# Substitutions in a minibinder against a ferritin-like diiron domain-containing protein

The target was a ferritin-like diiron domain-containing protein.

Target sequence: MKKIQDELILLLNQALRLEHAARIQYLAHAEMLKGVNAEALIERLQEIASDEEKHEKTFRTLIGDYLGGEPTMELAVTHRAQELPAILDINLKGEKEAIDFYKQIYRKIVDNKDSFPYCFEALEHGVRHIILDEEEHVAELSLLIGK

Starting binder sequence: GESRSSRLFSAANLSLLEARLASLRRNKGAFKDKRRRRIVRSMIRYFRRMNAPAGNKRAEALLDEAERLLR

Every structure and outcome described here was computed, and none was measured.

## Step 1: L to K at position 16 and R to M at position 49

Changing the binder's L to K at position 16 and R to M at position 49 was predicted to weaken binding. L16, in the first helix, had nestled against the target's hydrophobic L84, P85, L88 and I145, whereas K16 found no lasting partner. In the third helix, M49 still rested on the target's V36, as R49 had. Placing a charge against a nonpolar patch was the likelier cause, although the substitutions were not tested separately.

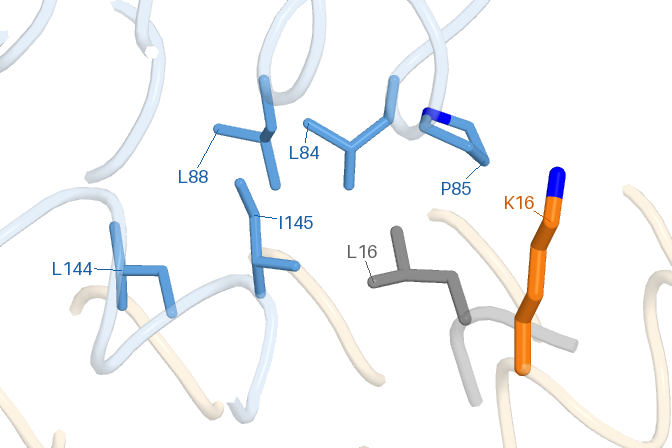
L to K at position 16 near the target's L84, P85, L88 and I145, with the old side chain gray, the new one orange and target residues blue. The close-ups each come from a single predicted structure, whose polar contacts are dashed; the text counts only contacts that most of the models share.

## Step 2: A to G at position 19

Replacing A with G at position 19 was predicted to weaken binding. Both residues, in the binder's first helix, only grazed the target's I145 and G146. Glycine tends to destabilize helices, but the nearly unchanged contacts offered no clear explanation.

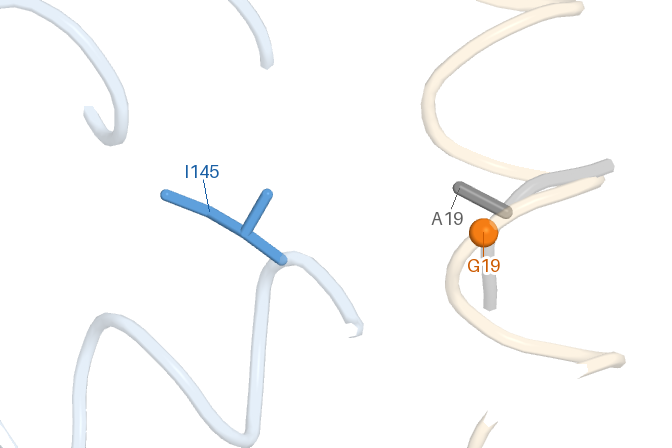
A to G at position 19, with the target's I145.

## Step 3: Y to M at position 46

Y to M at position 46 was predicted to weaken binding sharply. From the third helix, Y46 had lain against the target's L33, V36 and L84 and hydrogen-bonded to the backbone of L84. With M46, the binder could not be placed reliably on the target. Methionine is hydrophobic but lacks a broad ring and a hydroxyl, which suggested that this site needed more than a nonpolar side chain.

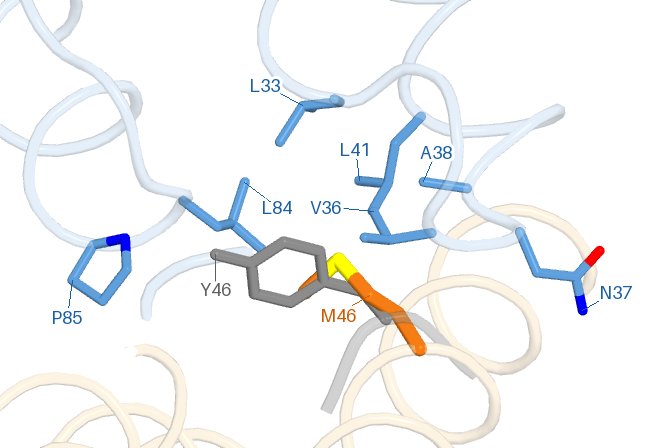
Y to M at position 46, with target residues including L33, V36 and L84.

## Step 4: N to P at position 13

Predicted binding weakened with N to P at position 13. The binder's N13 had touched the target's P85, while proline made no persistent contact. Nearby, the binder's A12 also left P85, and its L16 lost the target's L84 and L88. Proline cannot donate a backbone hydrogen bond, so it may have distorted the first helix and displaced its neighbors.

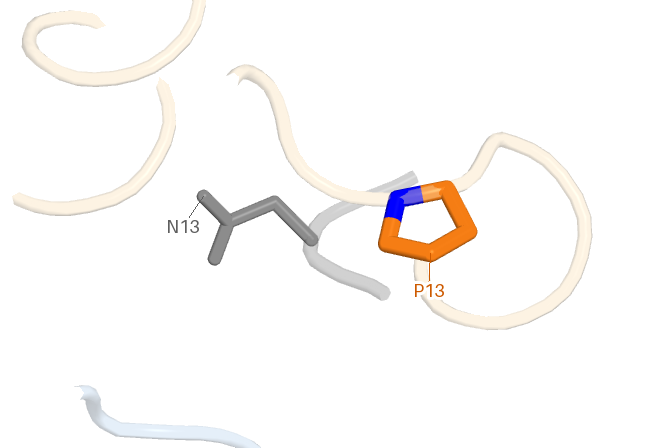
N to P at position 13, with the old binder laid onto the new pose and no target residue near enough to draw.

## Step 5: A to L at position 12 and M to S at position 50

Together, A to L at position 12 and M to S at position 50 were predicted to weaken binding greatly. The binder's A12 had sat against the target's P85, and its M50 had brushed V36 and E83. The variant had no dependable docked arrangement. Leucine might have crowded P85, or serine might have removed useful nonpolar bulk, but the two effects could not be separated.

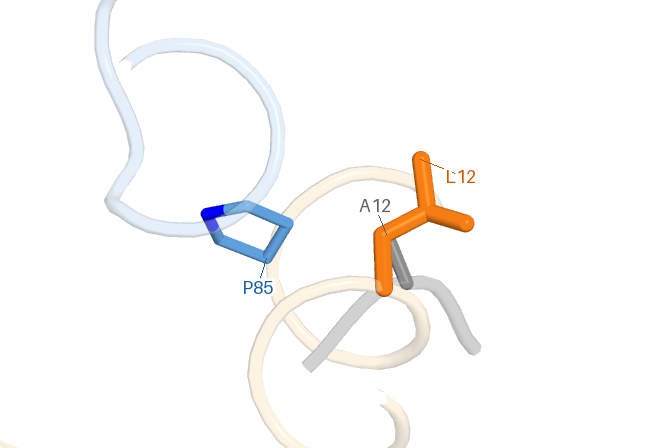
A to L at position 12 beside the target's P85, with the variant laid onto the earlier design's pose.

## Step 6: F to Y at position 31 and V to A at position 40

The pairing of F to Y at position 31 with V to A at position 40 was predicted to strengthen binding. In the second helix, Y31 kept the ring contact that F31 had made with the target's L143. In the third, V40 had only skimmed the target's L144, and the smaller alanine had no regular partner. Alanine favors helices more than valine does, but the contacts did not show which substitution helped. Both were carried forward in the best design so far.

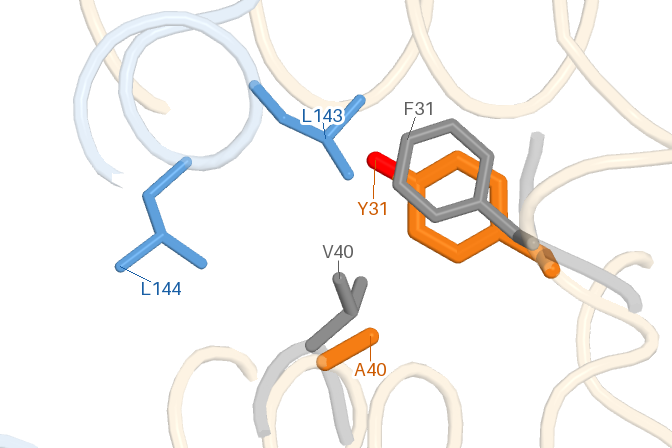
F to Y at position 31 and V to A at position 40, with the target's L143 and L144.

## Step 7: R to L at position 20

R to L at position 20 was predicted to strengthen binding further. R20, in the first helix, had leaned on the target's L144 and hydrogen-bonded to the backbones of L143 and L144. Leucine made only glancing contact with L144. However, the binder's S23 now hydrogen-bonded to the L143 backbone, and its N27 and A30 closed against that residue, while its R36 lost touch with it. Removing the long, charged arginine may have let this region settle differently. L20 joined the best design so far.

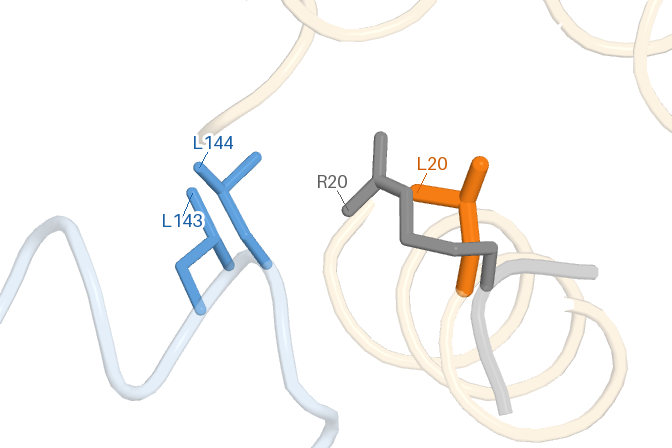
R to L at position 20, with the target's L143 and L144.

## Step 8: M to V at position 50

With M to V at position 50, binding was predicted to weaken. In the best design so far, M50 reached from the third helix to lie against the target's V36, a contact that valine did not maintain. The shorter, branched side chain probably could not span the gap.

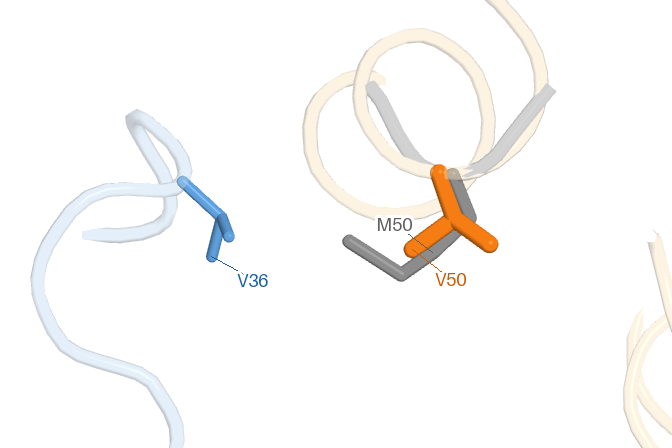
M to V at position 50, with the target's V36.

## Step 9: R to S at position 45

R to S at position 45 left predicted binding about the same and was not kept. R45, in the third helix, had both touched the target's N37 and hydrogen-bonded to its backbone. Serine retained the contact without the bond, which therefore seemed to contribute little.

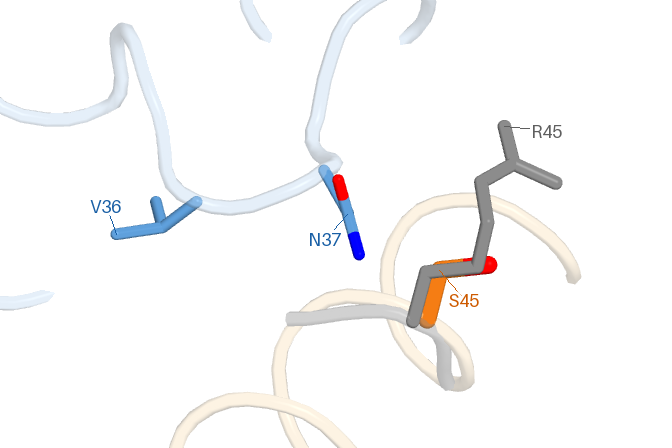
R to S at position 45, with the target's V36 and N37.

## Step 10: L to N at position 20

Little change in binding was predicted for L to N at position 20. Where leucine had hardly met the target's L144, asparagine hydrogen-bonded to its backbone, while the binder's A30 lost contact with the target's L143. Since polar and nonpolar residues did similarly, the gain in step 7 probably came from shedding arginine's length or charge. L20 stayed.

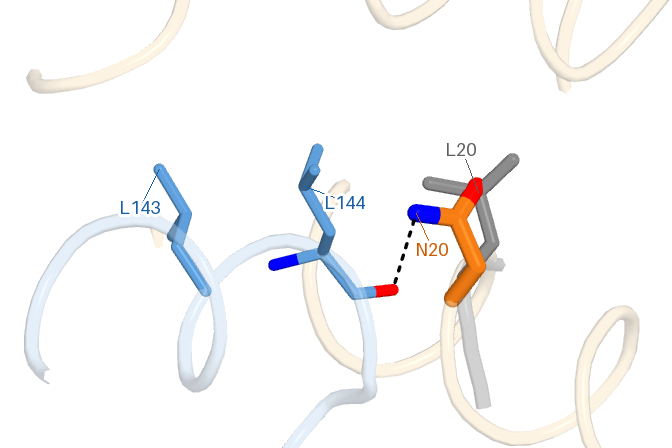
L to N at position 20, with the target's L143 and L144.

## Step 11: A to G at position 19

Made in the best design so far, A to G at position 19 was predicted to strengthen binding, and it was carried forward. Both residues again lay at the fringe of the target's I145 and G146, so the contacts did not explain the gain. The same substitution had been unfavorable in step 2, before positions 20, 31 and 40 changed. Its effect apparently depended on the surrounding sequence.

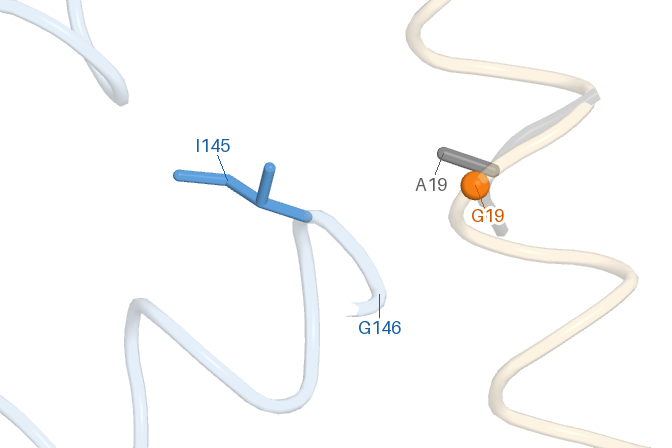
A to G at position 19, with the target's I145 and G146.

## Step 12: G to N at position 19

G to N at position 19 was predicted to weaken binding. Like glycine, the binder's new asparagine made only marginal contact with the target's I145 and G146. This version of the binder may have had little room for a side chain there, though the contacts did not establish that.

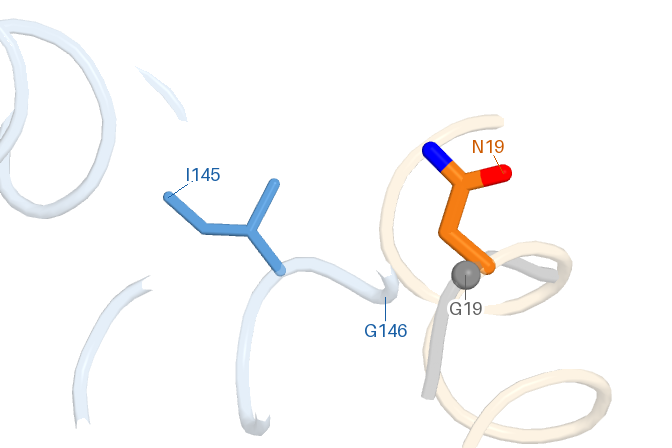
G to N at position 19, with the target's I145 and G146.

## Step 13: A to L at position 12 and N to W at position 13

Combining A to L at position 12 with N to W at position 13 was predicted to weaken binding severely. Both original residues had rested on the target's P85, and with the larger pair no trustworthy complex emerged. Crowding at P85 was a plausible cause. L12 had also featured in step 5, but it was never tested alone.

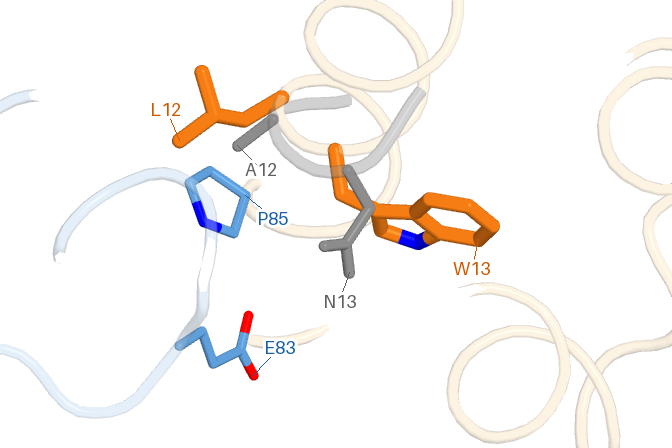
A to L at position 12 and N to W at position 13 near the target's E83 and P85, with the variant laid onto the earlier design's pose.

## Step 14: Y to F at position 31

Reverting Y to F at position 31 made no appreciable difference to predicted binding. Either ring lay against the target's L143, so the hydroxyl appeared dispensable. This hinted that V to A at position 40 had mattered more in step 6, although the binder had changed since then. Y31 was retained.

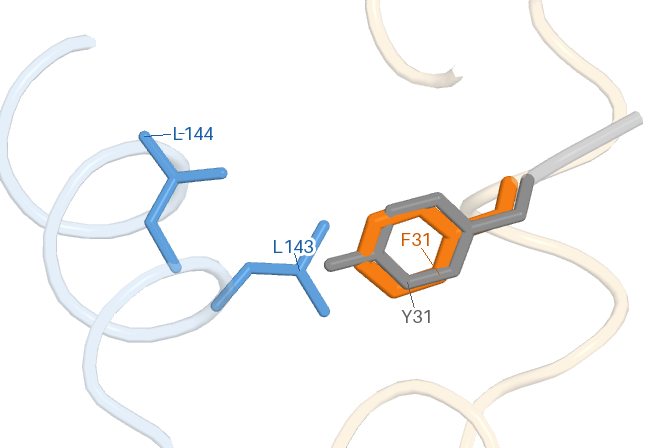
Y to F at position 31, with the target's L143 and L144.

## Step 15: R to P at position 4

Binding was predicted to be essentially unchanged by R to P at position 4. Neither residue engaged the target consistently. Unlike position 13, this one lay in a loop near the start of the binder, where proline was probably easier to accommodate. The substitution was not adopted.

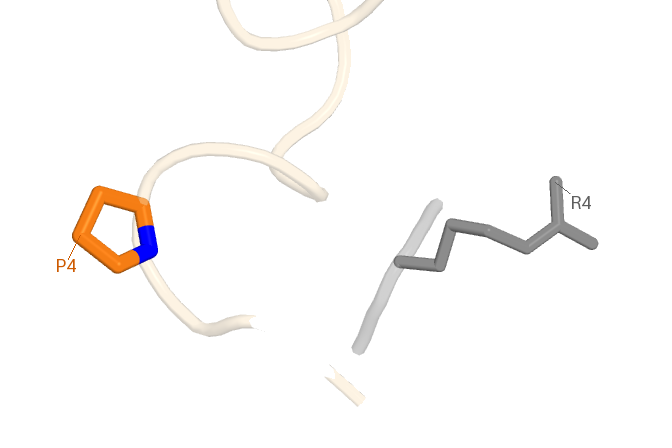
R to P at position 4, with the old binder laid onto the new pose and no target residue near enough to draw.

## Step 16: G to K at position 19 and Y to E at position 46

G to K at position 19 plus Y to E at position 46 was predicted to weaken binding drastically. K19 pressed on the target's I145, which glycine had only approached. E46 gave up tyrosine's packing and hydrogen bond, merely brushing the target's K34, N37 and A38, and the binder's R49 lost the target's G35 and V36. A carboxylate suits a hydrophobic site poorly, and step 3 pointed to the loss of tyrosine as a major cause, though K19 may have contributed.

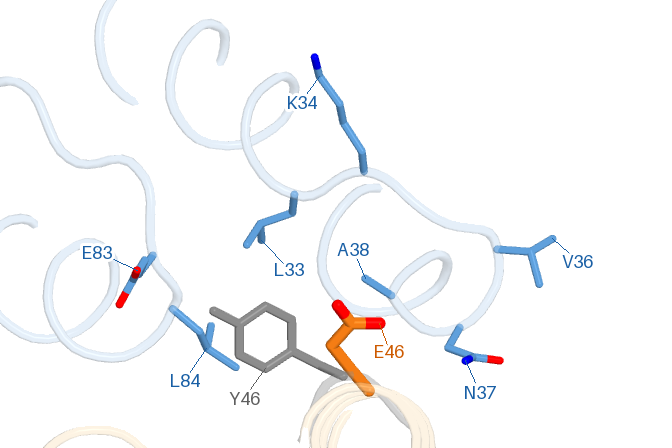
Y to E at position 46, with target residues including L33, K34, V36, N37, A38 and L84.

## Step 17: Y to F at position 31 and R to S at position 45

Predicted binding held roughly steady when Y to F at position 31 was combined with R to S at position 45. F31 still met the target's L143, and S45 touched the target's N37 without arginine's hydrogen bond. Each substitution had been neutral alone, and pairing them revealed no hidden benefit. Neither was kept.

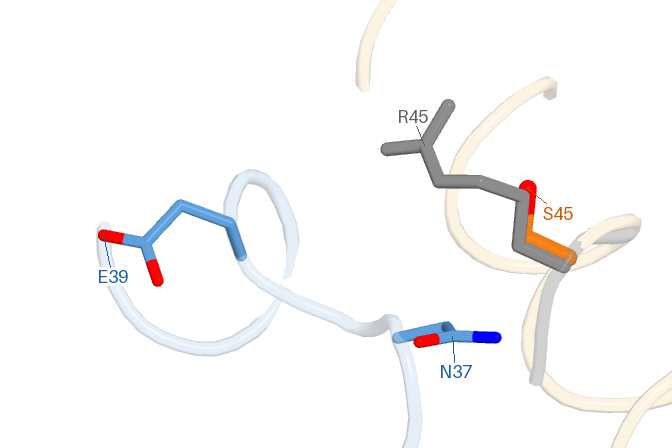
R to S at position 45, with the target's N37 and E39.

## Step 18: A to R at position 30

A to R at position 30 was predicted neither to strengthen nor to weaken binding noticeably. In the second helix, both residues lay against the target's L143. Arginine's nonpolar stem could plausibly stand in for alanine, and its charge found no partner. A30 remained.

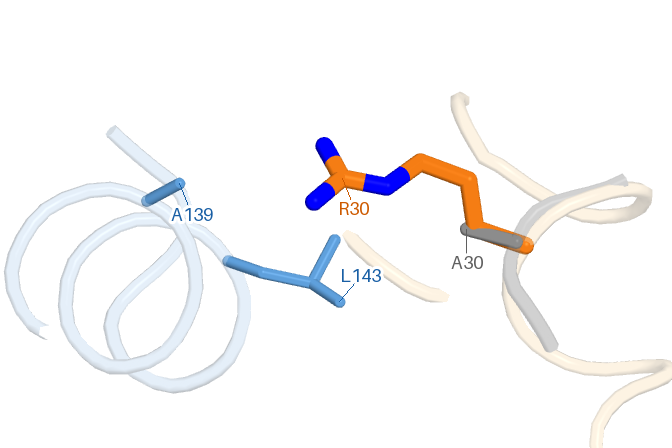
A to R at position 30, with the target's A139 and L143.

## The resulting design

The best design overall came from step 11 and was predicted to bind far more strongly than the starting binder, with a confidently modelled interface. It carried A to G at position 19, R to L at position 20, F to Y at position 31 and V to A at position 40.

Final binder sequence: GESRSSRLFSAANLSLLEGLLASLRRNKGAYKDKRRRRIARSMIRYFRRMNAPAGNKRAEALLDEAERLLR

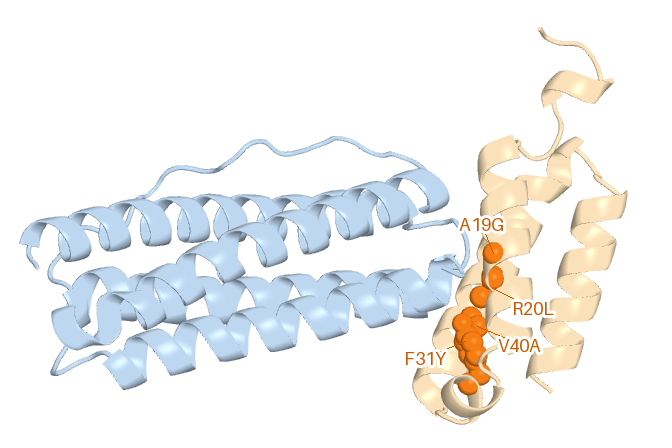
The whole final complex, with the target pale blue, the binder pale orange and the side chains that differ from the start as orange spheres.

## What this target wants from a binder

The predictions favored keeping tyrosine at binder position 46, against the target's L33, V36 and L84, and a hydrophobic residue such as leucine at position 16, against L84, P85, L88 and I145. Methionine at position 50 did better than the shorter valine beside the target's V36. The binder's I39 and M43 also covered the target's L144, and its R35 formed a salt bridge with E47, but these positions were never varied.

Around the target's L143 to G146, the predictions favored leucine or asparagine over arginine at binder position 20, and glycine at position 19 only in the later sequence. Either aromatic ring served at position 31, while positions 4, 30 and 45 tolerated the alternatives tried.

The changes to avoid, by these predictions, were replacing Y46 and putting proline at position 13. Charge at position 16 and extra bulk at positions 12 and 13 also looked unfavorable, though they were seen only in paired substitutions.